The target is a DUF2188 domain-containing protein from Telmatospirillum: MPASDWKTITTDDYAADGISTVERAEFGRSTVDIFPCPQNKGKWKYVIDGKVWGWSDDRESAMRDAEVNGWDSEANTLYGRHMRP
The starting binder is an antibody Fv, with its heavy chain (H:) and light chain (L:) each numbered sequentially: VH: DVQLQESGPSLVKPSQTLSLTCSVTGDSTRRASWSWIRKFPGNRLEYMGFVALSGHAEYNPSLKSRISITRDTSKNQYYLDLNSVTTEDTATYYCANQQLDYWGQGTLVTVSA VL: DIVLTQSPATLSVTPGNSVSLSCRASQSVSNNLHWYQQKSHESPRLLIKYATELVSGIPSRFSGSGSGTDFTLSINSVETEDFGMYFCQQNYAFPATFGGGTKLEIK

The predicted pose of the binder on its target:
């Protein structure tokens, strides 16, 4: 199920990365942030529930990969574990 | 639970391509990204890269264009190809999920003439 | 790449005593530092994730602390099954990297 909207959020959660704004979306019980990765030029980092999860080549790929992994997060799978195929 | 098992040759000659398969079973196989890691003699671990469900892969720059990680979703199998191997590629190779909390048993690959 | 430096390289301990293993990162990894145990001929086993979160099924004698660049794995009252290699791993920046390991052995 796709997120209804990705939104630009101003936050200090990633101040150690030098990042002040992120793109944020919700997938079930998980909050996902994506932003250009300062440590890996040319890549985008995606963070799920405050935990670094992965990287992608561009913004659009990060959105797709982050959504897939957002649904597979601990918050989403822990509550639905016995109902998953 | 997730179960992972590596398979492939245990001996490869220099300059050849090392090809390994990771077979995955369990409730996380449909959406997961899968990684390859190797452990050299002397206990040094190196993260090699991953492949996402979409087919997108990211590789450790140390392996540059020598590495390819691919998937076959119909078989729940994930593949490592490492080209132009040398004796320095002798290691135990593991597959694991992207969060690195489920690991296969590992397979020792020796590169020797 | 982010370099993780583990110390000591080898730690000899009598069962029942407590130990601390150090991992230091070349730059901040926030809380994205994880600890593994690996015994001979086995795959790595995740003990602590995100610096302090004990993994389900891991004995409570294991604990993790630290953030940023300095991290510690503590084992309270070491048991004979705890001997083996311990690795830290960061997933803050790509590629993920591992420390050189600490060997925990019987004194």
């Amino acid at each position: 199920m796709p997120a209804s909207d990705w939104k630009t959020i101003t936050t200090d959660d990633y101040a150690a990365d030098g990042i002040s704004t992120v793109e944020r979306a919700e997938f079930g019980r998980s909050t996902v942030d994506i932003f250009p990765c300062p440590q890996n030029k040319g890549k985008w980092k995606y963070v799920i529930d405050g935990k670094v999860w992965g990287w992608s080549d561009d913004r659009e790929s990060a959105m797709r990969d982050a959504e897939v992994n957002g649904w597979d997060s601990e918050a989403n799978t822990l509550y639905g574990r016995h109902m998953r195929p | 639970d997730v179960q992972l098992q590596e398979s492939g040759p245990s001996l490869v000659k220099p300059s050849q391509t090392l090809s390994l398969t990771c077979s995955v079973t369990g409730d996380s196989t449909r959406r997961a990204s899968w990684s390859w890691i190797r452990k050299f003699p002397g206990n040094r671990l190196e993260y090699m890269g991953f492949v996402a469900l979409s087919g997108h892969a990211e590789y450790n720059p140390s392996l540059k264009s020598r590495i390819s990680i691919t998937r076959d979703t119909s078989k729940n199998q994930y593949y490592l190809d490492l080209n132009s191997v040398t004796t320095e590629d002798t290691a135990t190779y593991y597959c694991a999920n992207q969060q690195l909390d489920y690991w296969g048993q590992g397979t020792l690959v020796t590169v020797s003439a | 790449d982010i370099v993780l430096t583990q110390s000591p390289a080898t730690l000899s301990v009598t069962p029942g005593n407590s130990v601390s293993l150090s991992c230091r990162a070349s730059q901040s990894v926030s809380n994205n530092l994880h600890w593994y145990q690996q015994k001979s001929h086995e795959s790595p086993r995740l003990l602590i994730k995100y610096a302090t979160e004990l993994v389900s099924g891991i004995p409570s004698r294991f604990s993790g602390s630290g953030s940023g660049t300095d991290f510690t794995l503590s084992i309270n009252s070491v048991e004979t099954e705890d001997f083996g290699m311990y690795f830290c791993q960061q997933n803050y920046a790509f590629p993920a990297t591992f420390g050189g390991g600490t060997k925990l052995e019987i004194k």
Every structure and every verdict on binding here comes from a computer model scoring the interface, not from a laboratory measurement.

What happens if the small serine at position 33 of the heavy chain becomes a long, negatively charged glutamate? The substitution is H:S33E, in CDR-H1, where the serine makes only marginal contact with the target's N69. The variant is a poorer predicted binder than the starting design, which remains the current lead. The model finds no reliable placement for the glutamate, and a likely reason is size: a spot that holds serine may not have room for a longer side chain.

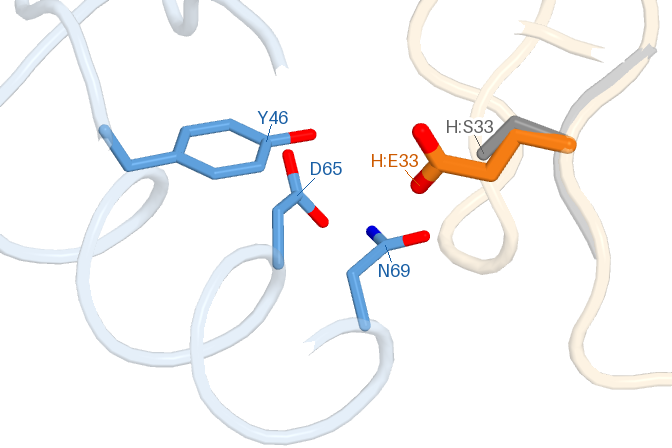
Close-up of H:S33E laid onto the earlier design's pose, with the old side chain gray, the new one orange and the target's Y46, D65 and N69 blue. The close-ups each come from a single predicted structure, whose polar contacts are dashed; the description keeps to bonds found in a majority of the models.

Can a positive charge replace a negative one in CDR-L2? The substitution is L:E53R. The glutamate forms a salt bridge with the target's K51, though it also sits near the target's E74, which has the same charge. The variant scores below the current lead in the prediction, so L:E53 stays. The arginine has no dependable modelled position. Reversing the charge gives up the attraction to K51 and probably replaces it with repulsion.

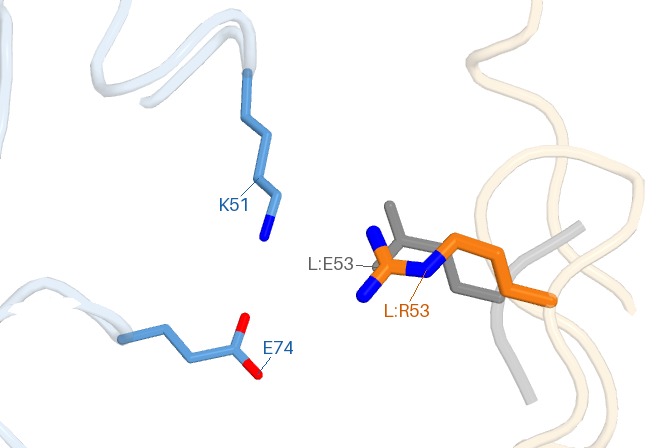
Close-up of L:E53R with the target's K51 and E74.

Would more aromatic surface help? Three substitutions go in together: H:R31Y and H:S33Y in CDR-H1, and L:A93F in CDR-L3. In the current lead, H:R31 lies near the target's R84, another positive charge; H:S33 grazes N69; and L:A93 rests against the target's Q39. The trio is predicted to bind worse, and the lead is unchanged. None of the three new rings is placed with confidence. Crowding is a plausible cause, since all three are bulky, but the trial cannot say which one matters.

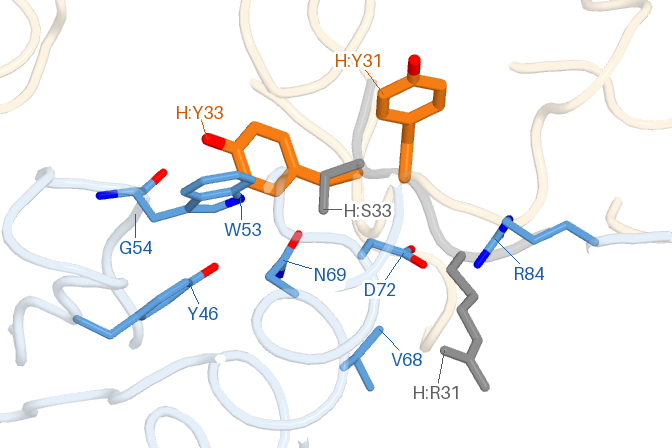
Close-up of H:S33Y and H:R31Y laid onto the earlier design's pose, with the target's Y46, W53, G54, V68, N69, D72 and R84.

What if one light-chain aromatic turns acidic while another gains a hydroxyl? The pair is L:Y50E in CDR-L2 and L:F94Y in CDR-L3. L:Y50 lies against the target's K51. L:F94 packs on the target's W55, while its backbone hydrogen-bonds to N40. The double variant ranks as a poorer predicted binder than the current lead, which stands. Neither new side chain settles convincingly. Losing the ring at position 50 may contribute, though the two changes are not separated.

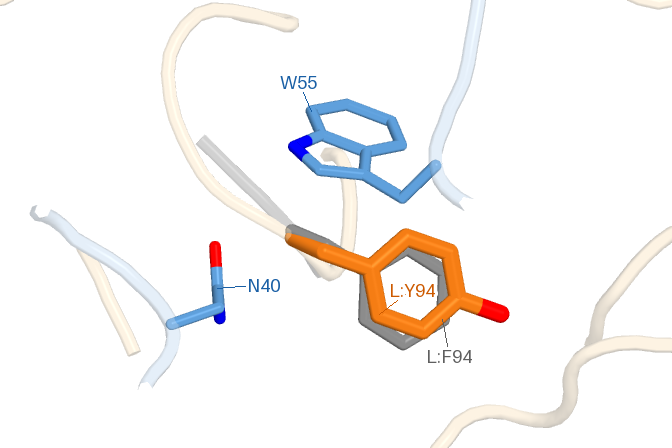
Close-up of L:F94Y with the target's N40 and W55.

Does a larger aromatic suit position 50, with the heavy-chain arginine trimmed at the same time? The substitutions are L:Y50W and H:R31S. As before, L:Y50 covers K51 and H:R31 sits near R84. Here too the prediction falls below the current lead, and neither change is kept. The model offers no trustworthy contacts for the tryptophan or the serine. Tryptophan's extra bulk may be hard to fit, but the contacts do not settle which substitution is at fault.

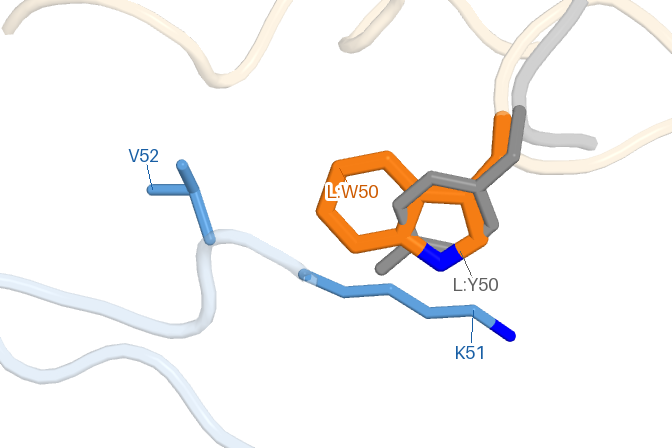
Close-up of L:Y50W with the target's K51 and V52.

Could position 33 of the heavy chain accept a positive charge? The substitution is H:S33R, again replacing a serine that makes only slight contact with N69. This variant is predicted to bind worse than the current lead, so the serine remains. The arginine's position is uncertain in the model. As with glutamate at this position, the simplest inference is that the side chain is too large.

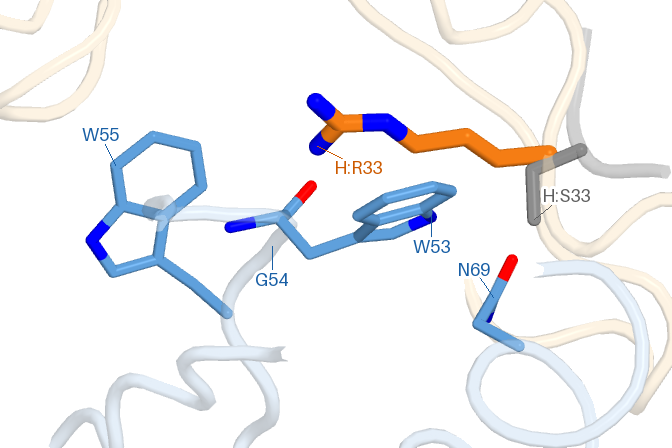
Close-up of H:S33R laid onto the earlier design's pose, with the target's W53, G54, W55 and N69.

What do three changes spread over all three heavy-chain CDRs do? They are H:R31I in CDR-H1, H:H56R in CDR-H2 and H:Q99A in CDR-H3. H:R31 lies near R84, H:H56 packs against the target's D57, and H:Q99 packs against the target's W53. Together they make a poorer predicted binder, and the current lead holds. No new contact can be read with confidence. Alanine is too short to replace much of glutamine's contact with W53, which may be part of the loss; the blame cannot be divided further.

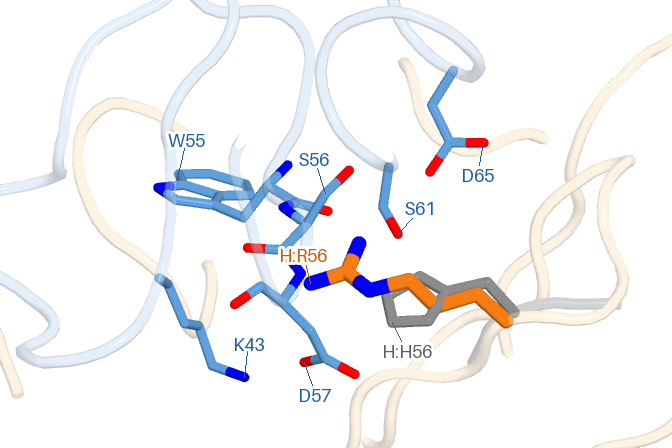
Close-up of H:H56R laid onto the earlier design's pose, with the target's K43, W55, S56, D57, S61 and D65.

What if CDR-L3 takes a proline where it has a tyrosine, while CDR-H1 loses two arginines? The substitutions are L:Y92P, H:R30M and H:R31Q. L:Y92 hydrogen-bonds to the target's D17 through its side chain and to K45 through its backbone. H:R30 has no steady contact, and H:R31 is the arginine near R84. The combination scores below the current lead in the prediction and is dropped. All three new residues lack a reliable pose. The missing aromatic ring at L:92 is a reasonable suspect, but only one of three.

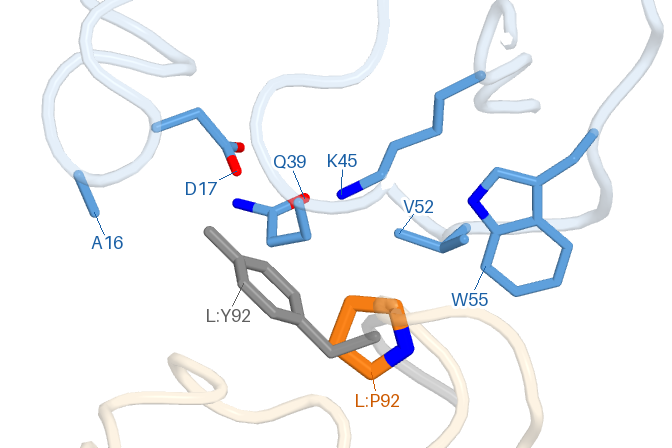
Close-up of L:Y92P laid onto the earlier design's pose, with the target's A16, D17, Q39, K45, V52 and W55.

Can a smaller polar residue do the work of the histidine in CDR-H2? The single substitution is H:H56N, at the residue that packs against D57. This one is a better predicted binder than the starting design, and it becomes the current lead, carrying H:H56N forward. The asparagine hydrogen-bonds to the target's D65. Nearby, H:F50 and H:E58 now pack on W55, while H:E58 loses its packing on K43 and L:N91 its packing on W55. The new polar contact with D65 probably accounts for some of the gain.

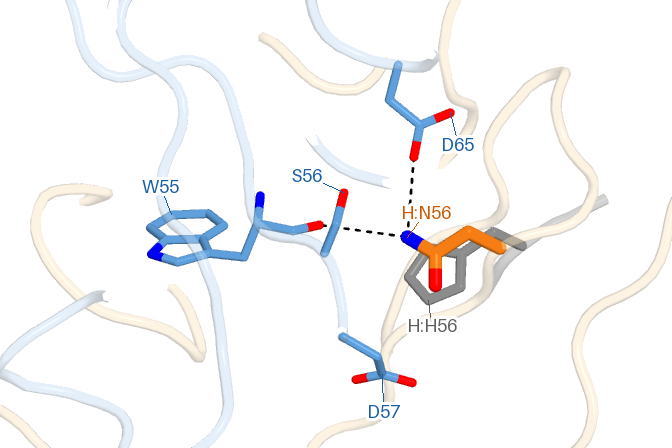
Close-up of H:H56N with the target's W55, S56, D57 and D65.

How does the new lead respond to two greasy residues and an acid? The substitutions are H:S54L in CDR-H2, L:Y50D in CDR-L2 and L:A93V in CDR-L3. H:S54 hydrogen-bonds to D65, L:Y50 packs on K51, and L:A93 packs on Q39. The triple variant is a far poorer predicted binder, and the current lead stays put. The replacements have no confident placement. Leucine's side chain cannot hydrogen-bond to D65 as serine's does, which may explain part of the drop, but the three effects are tangled together.

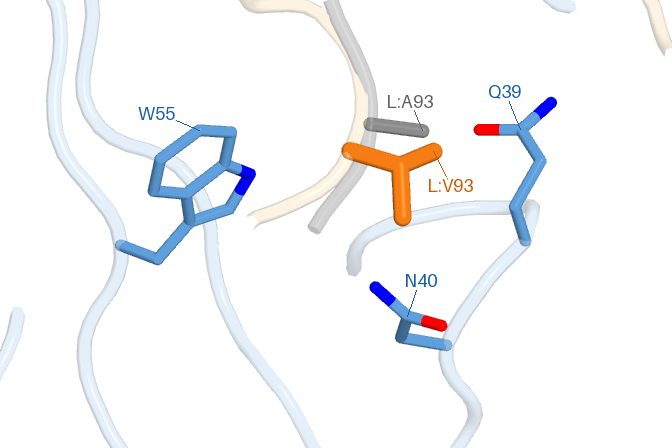
Close-up of L:A93V with the target's Q39, N40 and W55.

Would a lysine at L:92 take advantage of the acidic D17 nearby? The substitution is L:Y92K, alone this time, replacing the tyrosine that hydrogen-bonds to D17 and, through its backbone, to K45. It is predicted to bind much worse than the current lead, and the tyrosine is retained. The model does not show a dependable salt bridge, or any other clear contact, for the lysine. The likely cost is the flat aromatic ring, which a flexible charged chain does not replace.

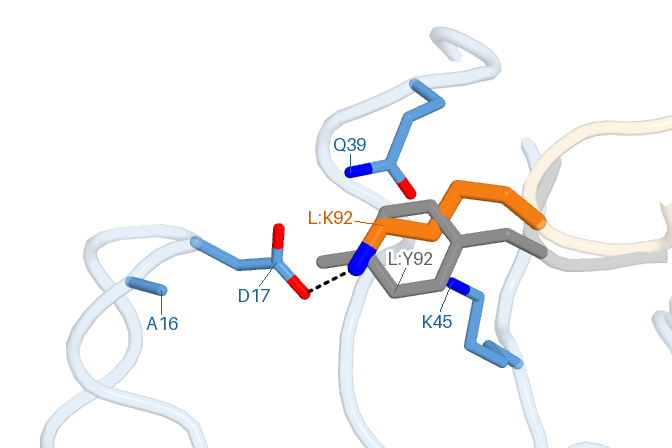
Close-up of L:Y92K with the target's A16, D17, Q39 and K45.

What if the light chain swaps in one basic and one acidic residue? The pair is L:Y50R in CDR-L2 and L:N91D in CDR-L3. L:Y50 packs on K51, and L:N91 now makes only faint contact with the target's V52 and W55. The variant scores far below the current lead in the prediction, and neither substitution is adopted. Both new side chains are poorly defined. Arginine brings a positive charge close to the positive K51, a probable penalty, though L:N91D could share responsibility.

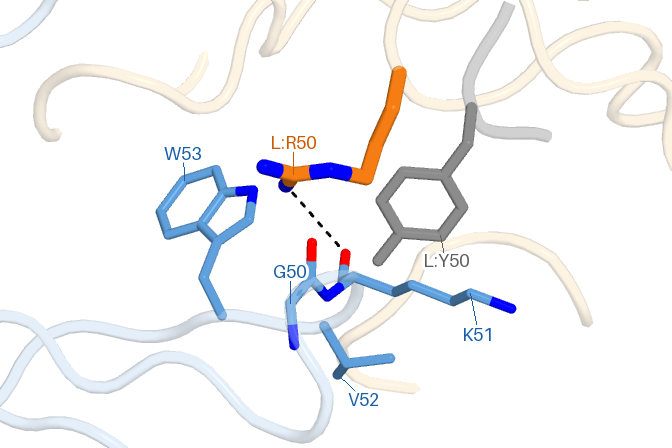
Close-up of L:Y50R with the target's G50, K51, V52 and W53.

Is a full negative charge needed at position 58 of the heavy chain? The substitution is H:E58Q, in CDR-H2. The glutamate has a salt bridge with K43, packs on W55 and S56, and hydrogen-bonds to the backbone of D57, yet its charge matches that of D57. The glutamine version is predicted to bind better, and the current lead now carries H:H56N and H:E58Q. Glutamine hydrogen-bonds to both K43 and D57 and still packs on W55. Elsewhere, H:Q98 gains packing on W53 and L:Y92 on Q39. Removing the like-charge clash with D57 plausibly outweighs the lost salt bridge.

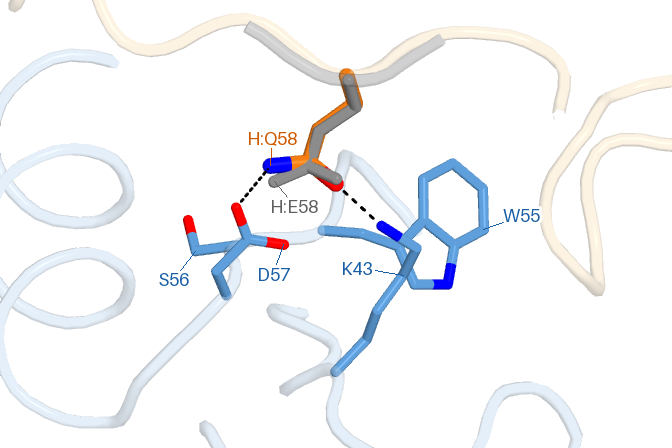
Close-up of H:E58Q with the target's K43, W55, S56 and D57.

Does the tyrosine at L:92 need its hydroxyl, and can a proline sit nearby? The substitutions are L:Y92F and L:A96P, both in CDR-L3. L:Y92 hydrogen-bonds to D17, packs on D17 and Q39, and has its backbone bond to K45; L:A96 has no steady contact. The pair is a better predicted binder, and both changes join the current lead. The phenylalanine packs on the target's A16, D17 and Q39 and keeps the backbone bond, while the proline packs on W55. Added nonpolar contact may offset the lost hydrogen bond, but the two contributions are not isolated.

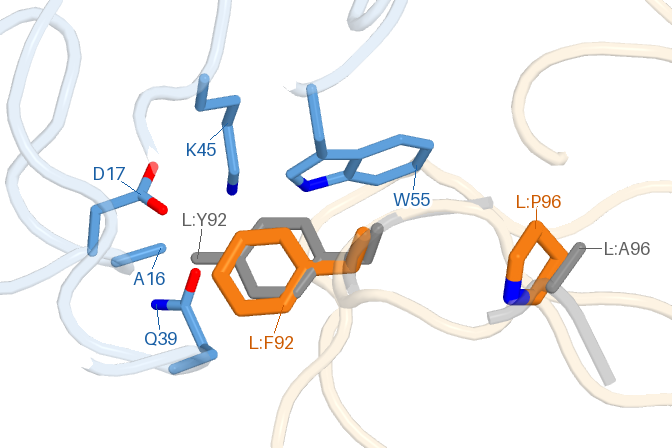
Close-up of L:Y92F and L:A96P with the target's A16, D17, Q39, K45 and W55.

Can lysine stand in for arginine at H:31? The substitution is H:R31K, in CDR-H1, where the arginine now packs on the target's D72. The variant scores about level with the current lead in the prediction, so the arginine stays. The lysine makes only a slight contact with V68, while neighboring H:R30 picks up a salt bridge with D72. Keeping the positive charge probably explains why so little changes.

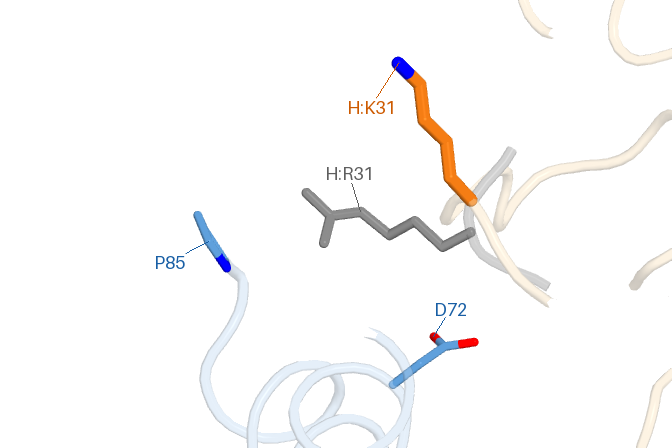
Close-up of H:R31K with the target's D72 and P85.

What do three modest changes do at the edges of the interface? They are H:S33G in CDR-H1, H:A57T in CDR-H2 and L:N32S in CDR-L1. H:S33 makes slight contact with N69, H:A57 has no steady contact, and L:N32 just reaches V52. Together they are predicted to bind better, and all three enter the current lead. The glycine has no steady contact, the threonine touches D57 lightly, and the serine still only just meets V52. Elsewhere, H:Q99 gains a hydrogen bond to W53 and L:F94 packs on K43, while H:F50 loses its packing on W55. These direct contacts are too slight to explain the gain or to assign it to one substitution.

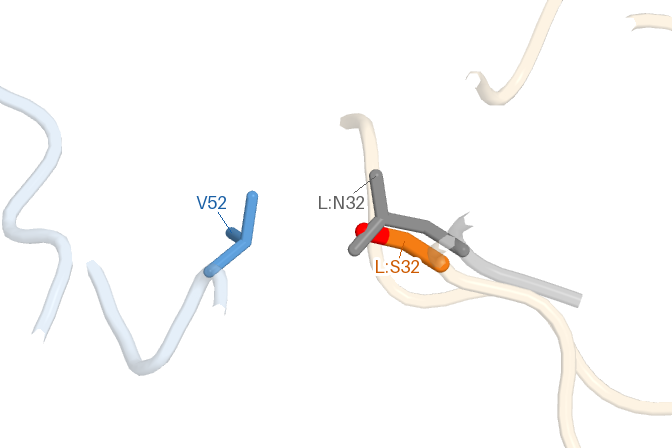
Close-up of L:N32S with the target's V52.

That last lead is the best design overall, and a far better predicted binder than the starting one. It carries H:S33G, H:H56N, H:A57T, H:E58Q, L:N32S, L:Y92F and L:A96P: VH: DVQLQESGPSLVKPSQTLSLTCSVTGDSTRRAGWSWIRKFPGNRLEYMGFVALSGNTQYNPSLKSRISITRDTSKNQYYLDLNSVTTEDTATYYCANQQLDYWGQGTLVTVSA VL: DIVLTQSPATLSVTPGNSVSLSCRASQSVSNSLHWYQQKSHESPRLLIKYATELVSGIPSRFSGSGSGTDFTLSINSVETEDFGMYFCQQNFAFPPTFGGGTKLEIK

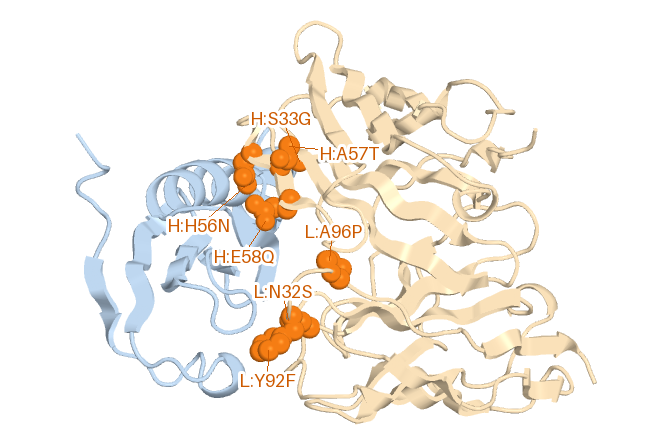
The whole final complex, with the target pale blue, the binder pale orange and the side chains that differ from the start shown as orange spheres.

So what does this target want from a binder? In CDR-H2, the predictions favor uncharged polar side chains facing the target's acidic and polar patch: asparagine at H:56 and glutamine at H:58 each help on their own. H:S54, bonded to D65, is worth keeping, although leucine there was tried only in company. In CDR-H3, H:Q98 and H:Q99 both engage W53, which argues for retaining them.

At H:33 the predictions favor something small. Glutamate and arginine each do worse alone, tyrosine does worse in a group, and glycine appears in a group that does better. At H:31 lysine roughly matches arginine, so a positive charge is a sensible default; the other replacements were never tested alone.

On the light chain, L:E53 should keep its negative charge opposite K51. L:Y50 is best left alone, since acidic, basic and larger aromatic replacements all appear in losing variants, though always with partners. L:92 favors an aromatic ring, and lysine there is strongly disfavored. L:P96 adds contact with W55, but its benefit is not separated from that of L:F92. Larger residues at L:A93 appear only in losing groups, so caution fits better than a firm rule.

The broad pattern the predictions favor is aromatic or nonpolar contact around W55 and Q39, neutral polar groups near D57 and D65, and opposite charges at K51 and D72. What they advise against is bulk at H:33 and a reversed charge at L:53.